Nanobody recognition of an archaeal Mth938-like protein

A phenylalanine presented on a loop is the most distinctive residue of this site on an archaeal Mth938-like domain-containing protein. The binder is a nanobody. All structures and binding outcomes here are computed predictions, with no experimental measurement behind them.

Target sequence: MEVEHYSFGRIRIGGRDYTSDVIVGPDFLKPNWWRKEGHRVFLEDIEEVFDLRPEVVVFGTGASGRVVVDDAVIEKLRNLGAEVIVERTDEAVKRYNKLLKAGRRVVLAAHLTC

Starting nanobody: QWQLVESGGGLVQAGGSLRLSCTASGFTFSDSDMGWYRQTAGNEREWVAFIDSYGDAYYADSVKGRFTISRDNAKNTVYLQMNSLKPEDTAVYYCAAIRDSAHSLLVENFEYWGQGTPVTVSS

Modelled complex:
């Protein structure tokens, strides 16, 4: 599923606007992606992605890059064979769409605000 | 006891400008993210602008390029400079605060709210 638009606090996917964080892939959309710590990503926050066995996971860290992805998350994804990319959300969306159009099994986990 | 007090609302002609202020007390303002919301009768509050504790500012598409949010931590005050006002900007404007970054801009995620200041933009 392609990201059609991103702006601070808003992402458009499949003709719908989402105002909370999301995880999205080719055939997958989790709206309302909630984390115990709003600017951290721990193992328990991303469990659904492990079973998807993606080739690439792109983390969008927010418009100001405030999200810190825990090292344990990165290591587990790499151990499952995924490339891990961590960028500010505007760049993460562009990268996700590019990889998606190239036919890669890519997942975007996007923080929409700071 | 926390408090947010808005001021600066009023009646203005289309194309005019207003500057809203919101002064905070009773919580650590410098650690807080601040937002402006607006509400018309019968509708939900709509996000307008957001400024984080680091001073980075963000805007709804409908106000981008016309409104500027800023903060003065020494005065515990957040501002909304509203330029090129349109009749569609007519609303009650609310100041809001949250400590530690919100997962979203949804109204229910904000801990502190002002009582609002009305703005009327006439044609």
């Amino acid at each position: 599923m392609e990201v059609e638009h991103y702006s601070f606090g808003r992402i458009r996917i499949g003709g719908r606007d989402y105002t909370s964080d999301v995880i999205v892939g080719p055939d997958f959309l989790k709206p309302n992606w909630w984390r115990k710590e709003g600017h951290r990503v721990f193992l328990e926050d991303i469990e659904e992605v492990f079973d998807l066995r993606p080739e690439v996971v792109v983390f969008g860290t927010g418009a100001s890059g405030r999200v810190v992805v825990d090292d344990a998350v990165i290591e587990k994804l790499r151990n499952l064979g995924a490339e891990v990319i961590v960028e500010r959300t505007d760049e993460a969306v562009k990268r996700y769409n590019k990889l998606l159009k190239a036919g890669r099994r890519v997942v975007l986990a996007a923080h929409l605000t700071c | 006891q926390w408090q947010l007090v808005e001021s600066g609302g009023g009646l203005v002609q289309a194309g005019g400008s207003l500057r809203l202020s919101c002064t905070a007390s009773g919580f650590t303002f410098s650690d807080s993210d601040m937002g402006w919301y607006r509400q018309t009768a019968g509708n939900e509050r709509e996000w307008v602008a957001f400024i984080d504790s680091y001073g980075d500012a963000y805007y709804a598409d409908s106000v981008k390029g016309r409104f500027t949010i800023s903060r003065d931590n020494a005065k515990n005050t957040v501002y909304l400079q509203m330029n090129s006002l349109k009749p569609e900007d007519t609303a009650v404007y609310y100041c809001a605060a949250i400590r530690d970054s919100a997962h979203s801009l949804l109204v229910e995620n904000f801990e502190y709210w002002g009582q609002g200041t009305p703005v009327t933009v006439s044609s």

Numbering is sequential along each chain and follows no antibody scheme. At the start, the nanobody surrounds that phenylalanine, target F8, with framework W47, CDR2 residues F50 and Y58, and CDR3 residue L105. CDR2 also faces target S64 and R66, while CDR3 reaches target W34 and R35. Each candidate is made from the best design so far, called the parent, and is compared with it.

1. The first candidate carries S to G at position 53 in CDR2, with S to R at position 101 and S to F at position 104 in CDR3. Only S104 has even light contact, with target T19, S20 and T113. Predicted binding under these mutations is severely impaired. No reliable pose emerges, so contacts cannot explain the loss.

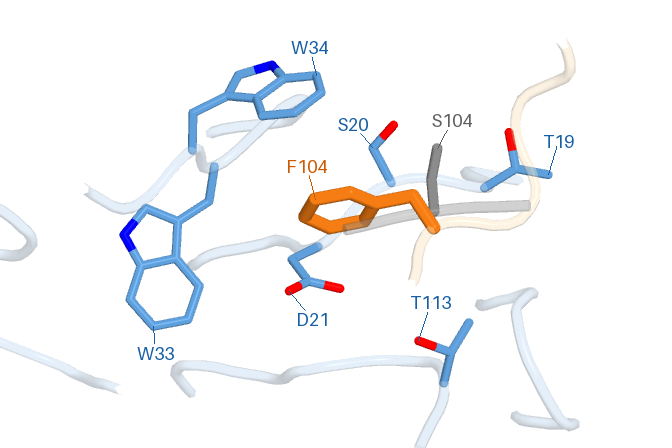
S to F at position 104 near target T19, S20 and T113, with the old side chain gray, the new one orange and target residues blue. The close-ups each come from a single predicted structure, whose polar contacts are dashed; the discussion ignores those that don't recur across predictions.

2. The mutations are D to Q at position 56 and L to Y at position 105. In the parent, D56 hydrogen-bonds to target S64, and L105 rests against target F8 and T113. The predicted affinity trails far behind the parent's. The binding geometry is uncertain; either the lost charge or the bulkier ring could be responsible.

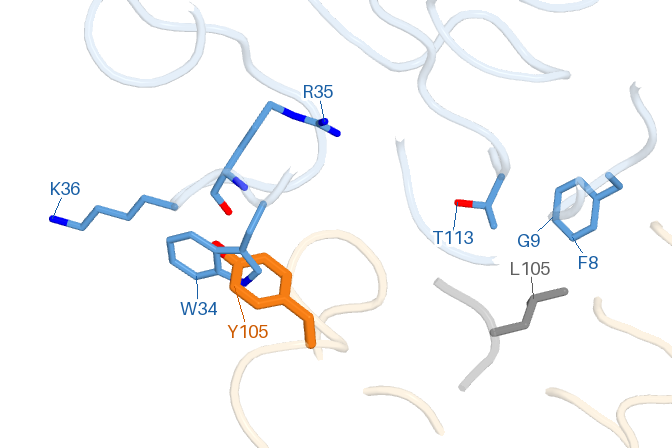
L to Y at position 105, superimposed on the parent's pose beside target F8, G9 and T113.

3. This candidate combines Y to N at position 54, Y to L at position 58 and S to K at position 101. Y54 lies against target R66, Y58 touches target F8, A63 and C114 and hydrogen-bonds to S64, and S101 has no steady partner. The computed outcome is a large loss of binding. The complex cannot be placed with confidence, though removing two contacting rings from CDR2 is a plausible cause.

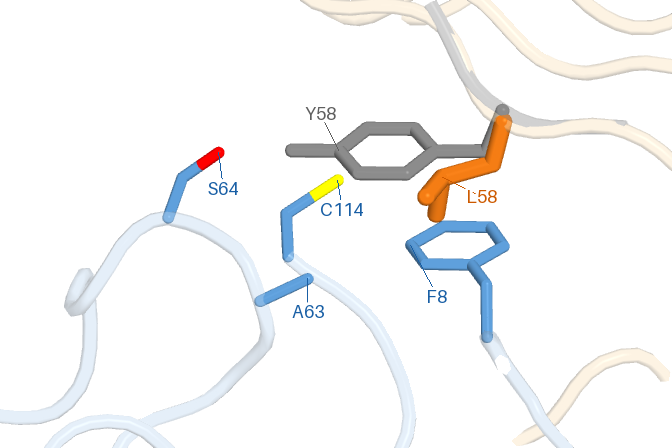
Y to L at position 58, superimposed on the parent's pose beside target F8, A63, S64 and C114.

4. CDR3 receives A to T at position 102, H to D at position 103 and S to N at position 104. A102 and S104 only graze the target, whereas H103 contacts target W34 and G38 and hydrogen-bonds to the R35 backbone. This sequence is predicted to bind more loosely. No dependable pose is available, but aspartate may be a poor neighbor for the target's tryptophan.

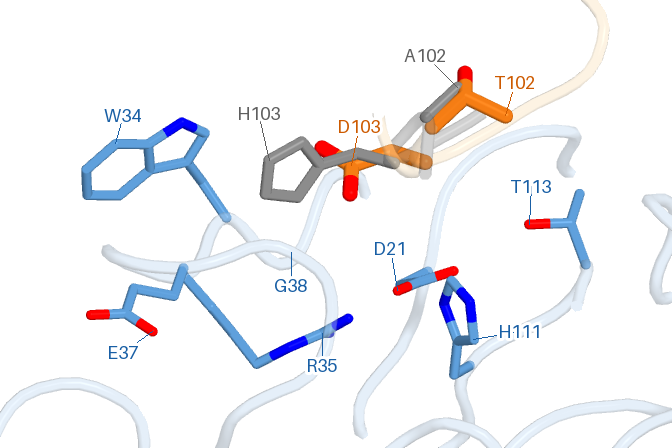
H to D at position 103 and A to T at position 102, with target W34, R35, G38 and T113.

5. Next come Y to F at position 58 and L to D at position 106. The Y58 ring meets target F8, A63 and C114 while its hydroxyl bonds to S64; L106 brushes target T19 and S20. Predicted binding moves upward, and this candidate becomes the parent. F58 keeps the packing without the hydrogen bond, and D106 gains a hydrogen bond to target T19. The hydroxyl thus seems dispensable, and a carboxylate may suit the polar threonine better than leucine does, although neither mutation is tested alone.

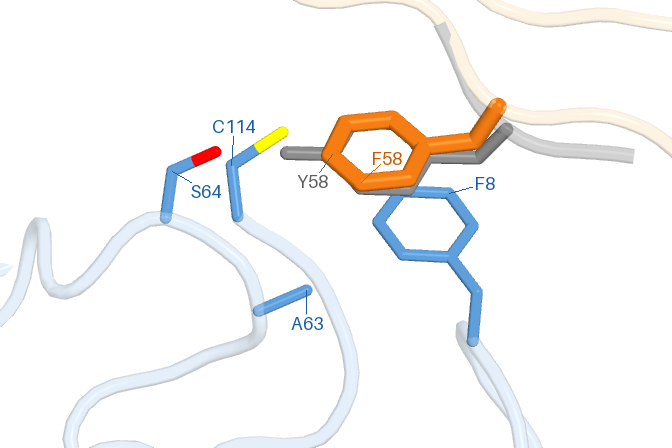
Y to F at position 58, with target F8, A63, S64 and C114.

6. The candidate has H to R at position 103, N to H at position 109 and E to D at position 111, all in CDR3. H103 lies against target W34 and R35, bonding to the latter's backbone; the other two lack steady contacts. Modelled binding is greatly improved, and all three mutations are carried forward. R103 retains the W34 contact and backbone bond, while binder H109 and D111 remain unengaged. Arginine can stack well on tryptophan, but the contacts alone do not explain so large a gain.

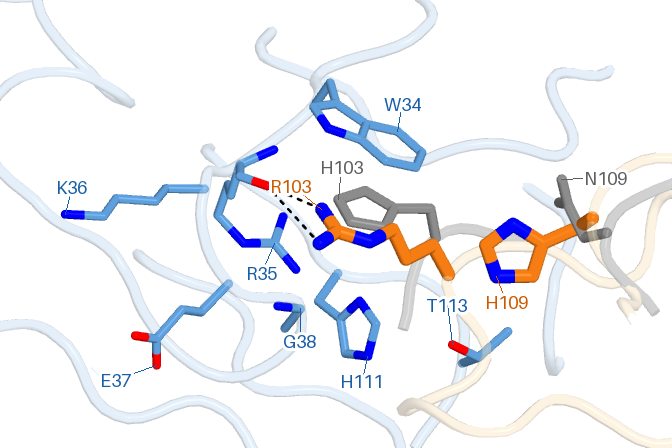
H to R at position 103 and N to H at position 109, with target W34, R35 and G38.

7. Y to K at position 54 accompanies R to T at position 103. These replace the ring against target R66 and the arginine that engages target W34 and R35. The expected affinity falls far below the parent's. K54 puts a positive charge near target R66, and T103 contacts target G38 and H111 in place of the arginine's partners. Charge repulsion is a likely contributor.

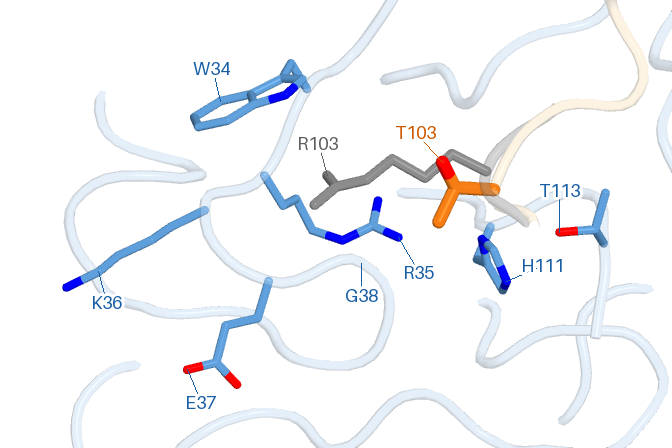
R to T at position 103, with target W34, R35, G38 and H111.

8. This candidate joins D to N at position 56, S to N at position 101 and R to F at position 103. In the parent, D56 bonds to target S64 and forms a salt bridge with R66, S101 skims target G38 and H39, and R103 engages target W34 and R35. The predicted result is a large loss of binding. N56 keeps only the S64 bond, and N101 grazes target W34. F103 lies against target W34, R35 and G38, exchanging the R35 hydrogen bond for a backbone bond to target D21. New contacts, including a salt bridge from binder D33 to target R66, apparently fail to make up for the lost polar interactions.

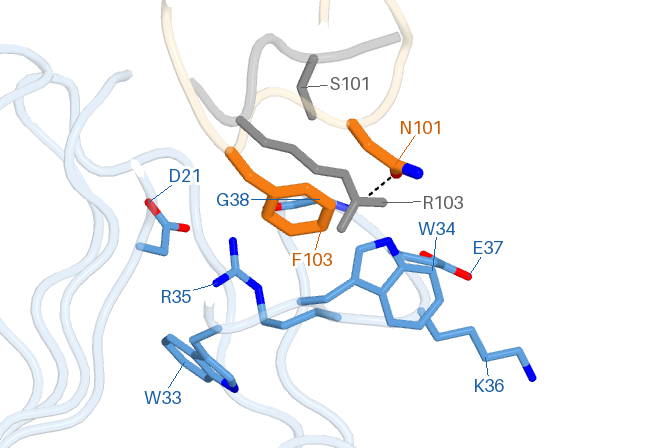
R to F at position 103 and S to N at position 101, with target D21, W34, R35 and G38.

9. The mutations are A to P at position 102 and R to Y at position 103. A102 makes a backbone hydrogen bond to target T113, next to R103 on target W34 and R35. The sequence is computed to bind much more loosely. Yet the hydrogen bonds survive, and Y103 touches target W34, R35 and G38. The contacts leave the loss unexplained; proline or the aromatic ring might strain the loop.

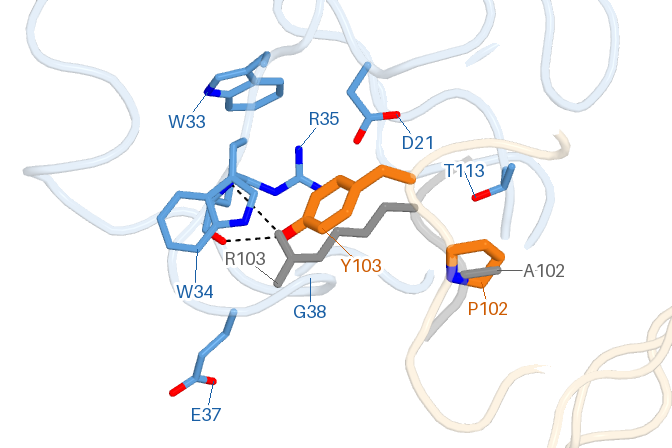
R to Y at position 103 and A to P at position 102, with target W34, R35, G38 and T113.

10. F to M at position 58 is paired with H to Y at position 109. F58 spans target F8, A63 and C114, while H109 has no regular partner. The direction of predicted binding is steeply downward. M58 misses target C114, Y109 stays unengaged, and the backbone bond to target T113 passes from binder A102 to S101. A flexible methionine may fill the space less well than a flat ring, though the CDR3 shift could also matter.

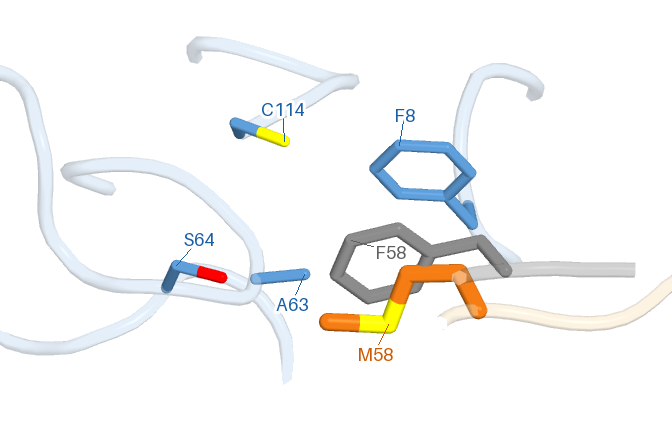
F to M at position 58, with target F8, A63 and C114.

11. The candidate carries R to L at position 103 and H to I at position 109. Only R103 has steady partners, target W34 and the R35 backbone. Predicted binding is essentially preserved, and the parent is retained. L103 settles against target G38, H39 and H111, while binder S104 loses a hydrogen bond to the target T19 backbone. The alternative packing may compensate, which suggests that arginine is not indispensable here.

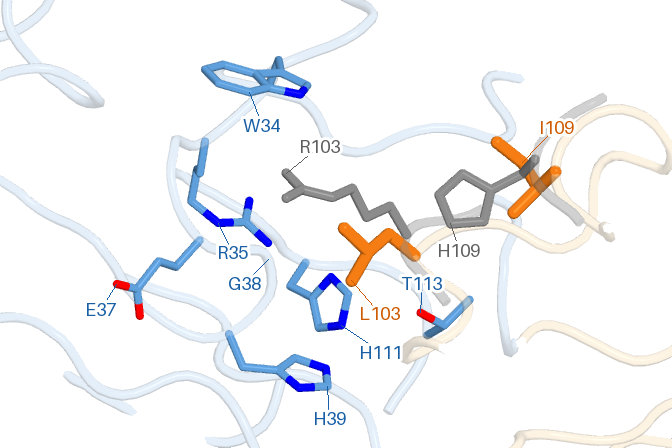
R to L at position 103 and H to I at position 109, with target W34, G38, H39 and H111.

12. CDR2 receives D to E at position 52, D to G at position 56 and F to G at position 58. Both aspartates pair with target R66, D52 also touching C114 and D56 bonding to S64; F58 covers target F8, A63 and C114. The modelled affinity is far weaker than the parent's. E52 keeps its predecessor's contacts and adds a bond to target H39, but the glycines scarcely reach the target, and binder L105 leaves target F8. Stripping away these side chains probably outweighs the added contacts.

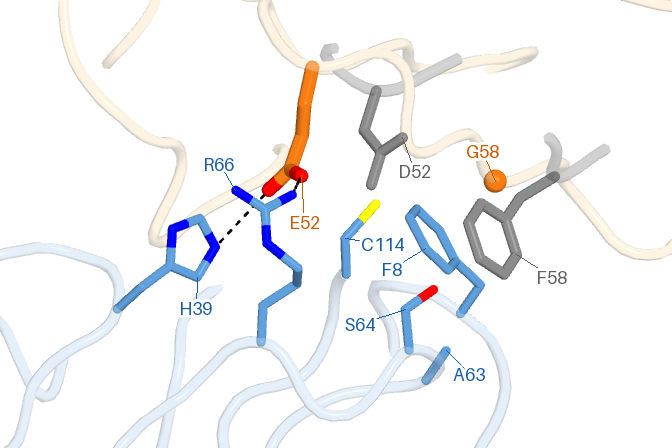
D to E at position 52 and F to G at position 58, with target F8, H39, R66 and C114.

13. Here the mutations are F to L at position 50 and S to Q at position 101. F50 contacts target F8 and C114, and S101 just reaches target G38 and H39. The computed outcome is a gain in binding, making this the new parent. L50 keeps only the F8 contact, while Q101 now packs against target G38 and H39. Glutamine's longer reach may help, as may a smaller side chain in the cluster around target F8; the two effects cannot be separated.

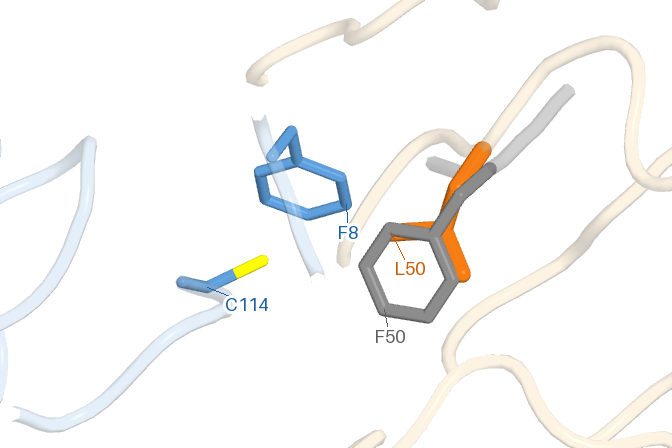
F to L at position 50, with target F8 and C114.

14. Y to F at position 54 comes with D to Y at position 56. Y54 leans on target R66, while D56 pairs with that arginine and bonds to target S64. This sequence is expected to bind far more loosely. F54 preserves the packing, but Y56 merely brushes S64, so the aspartate's lost polar interactions are the likelier cause.

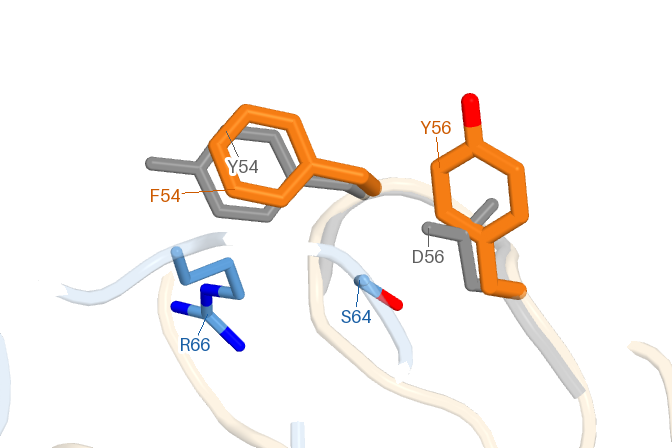
D to Y at position 56 and Y to F at position 54, with target S64 and R66.

15. The candidate has F to I at position 58 and L to Y at position 105. Both parent residues flank target F8, with F58 extending to target A63 and C114, and L105 to target G9 and T113. Predicted binding turns sharply downward. No trustworthy pose is found, but the result suggests that packing around F8 depends on shape as well as hydrophobicity.

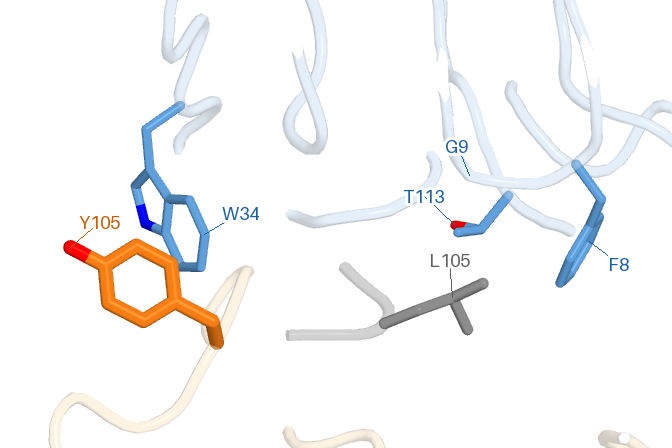
L to Y at position 105, overlaid on the parent's pose near target F8, G9, W34 and T113.

16. Y to W at position 54 is combined with R to Y at position 103. Y54 contacts target R66; R103 touches target W34 and G38 and bonds to the R35 backbone. Computed binding is strongly impaired. W54 keeps R66 and adds target H39, whereas Y103 retains only W34. Losing contacts at position 103 without replacements there may be the cost, although the larger W54 could also contribute.

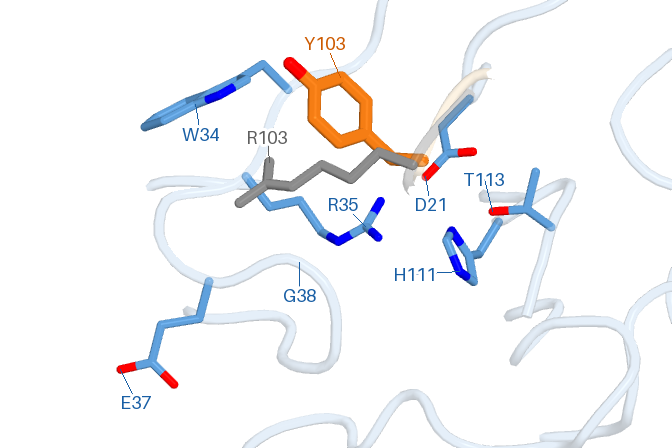
R to Y at position 103, with target W34, R35 and G38.

17. The mutations are D to Y at position 56 and A to H at position 102. D56 engages target S64 and R66, and A102 makes its backbone bond to target T113. The predicted affinity lags far behind the parent's. Both new residues make only glancing contact. Binder D33 picks up target R66 and binder D52 picks up target S64, but these seem to be inadequate substitutes.

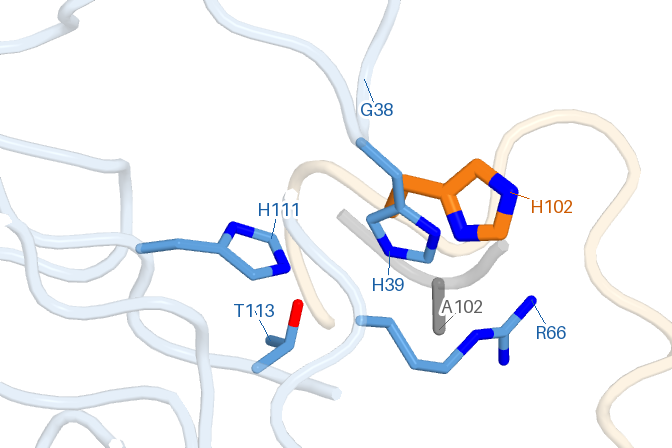
A to H at position 102, with the parent overlaid on the candidate's pose near target H39, H111 and T113.

18. This candidate carries D to E at position 52 and D to R at position 56, replacing both aspartates that pair with target R66. The modelled outcome is a large loss of binding. E52 keeps its salt bridge, while R56 bonds to the target A63 backbone but lies close to target R88. Despite new contacts elsewhere, binder Y54 loses target R66 and binder F58 loses target C114. Reversing a charge beside this basic patch probably displaces CDR2.

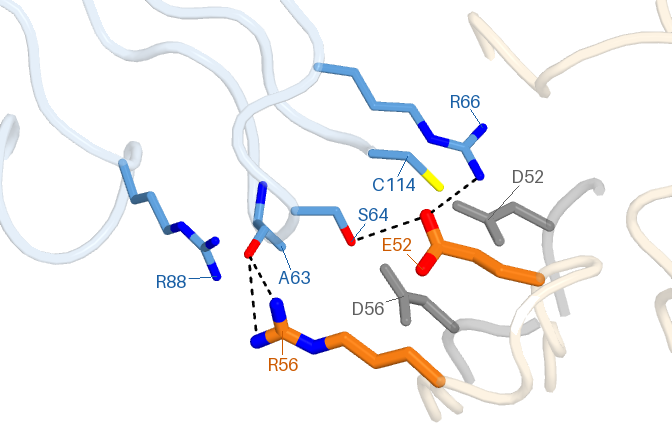
D to E at position 52 and D to R at position 56, with target A63, S64, R66 and R88.

The best design is candidate 13, which also inherits the mutations of candidates 5 and 6. It is predicted to bind far better than the starting nanobody, and its interface is modelled with confidence.

Final nanobody: QWQLVESGGGLVQAGGSLRLSCTASGFTFSDSDMGWYRQTAGNEREWVALIDSYGDAFYADSVKGRFTISRDNAKNTVYLQMNSLKPEDTAVYYCAAIRDQARSLDVEHFDYWGQGTPVTVSS

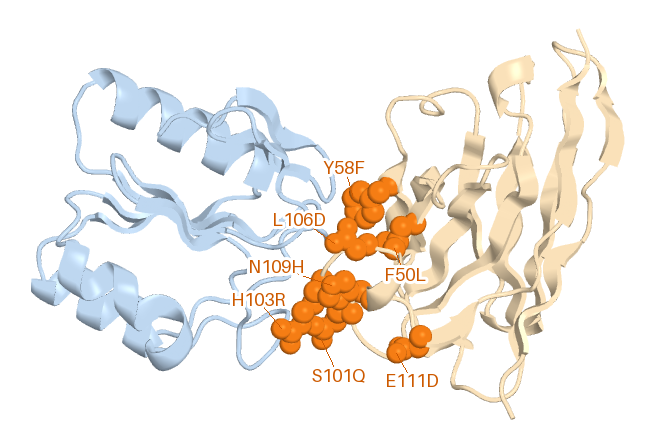
The whole final complex, with the target pale blue, the nanobody pale orange and side chains that differ from the start as orange spheres.

Because the mutations come in groups, preferences at single positions remain inferences. The predictions favor a fitted hydrophobic enclosure for target F8, built from binder W47, L50, F58 and L105, with a phenyl ring at position 58. For target R66 and S64, they favor aspartates at binder positions 52 and 56, with Y54 lying against the arginine.

In CDR3, the favored arrangement places Q101 against target G38 and H39, a small A102 bonded through its backbone to target T113, and polar S104 and D106 bonded to target T19. Binder R103 lies on target W34 and reaches the R35 backbone, although leucine does about as well when paired with I109. Binder H109 also touches target W34 in the final model.

The predictions disfavor candidates that replace D56 or Y54, remove the ring at position 58, or bring positive charge near target R66 or R88. They likewise disfavor those that enlarge A102, put tyrosine at position 105, or give position 103 phenylalanine, tyrosine or a short polar side chain.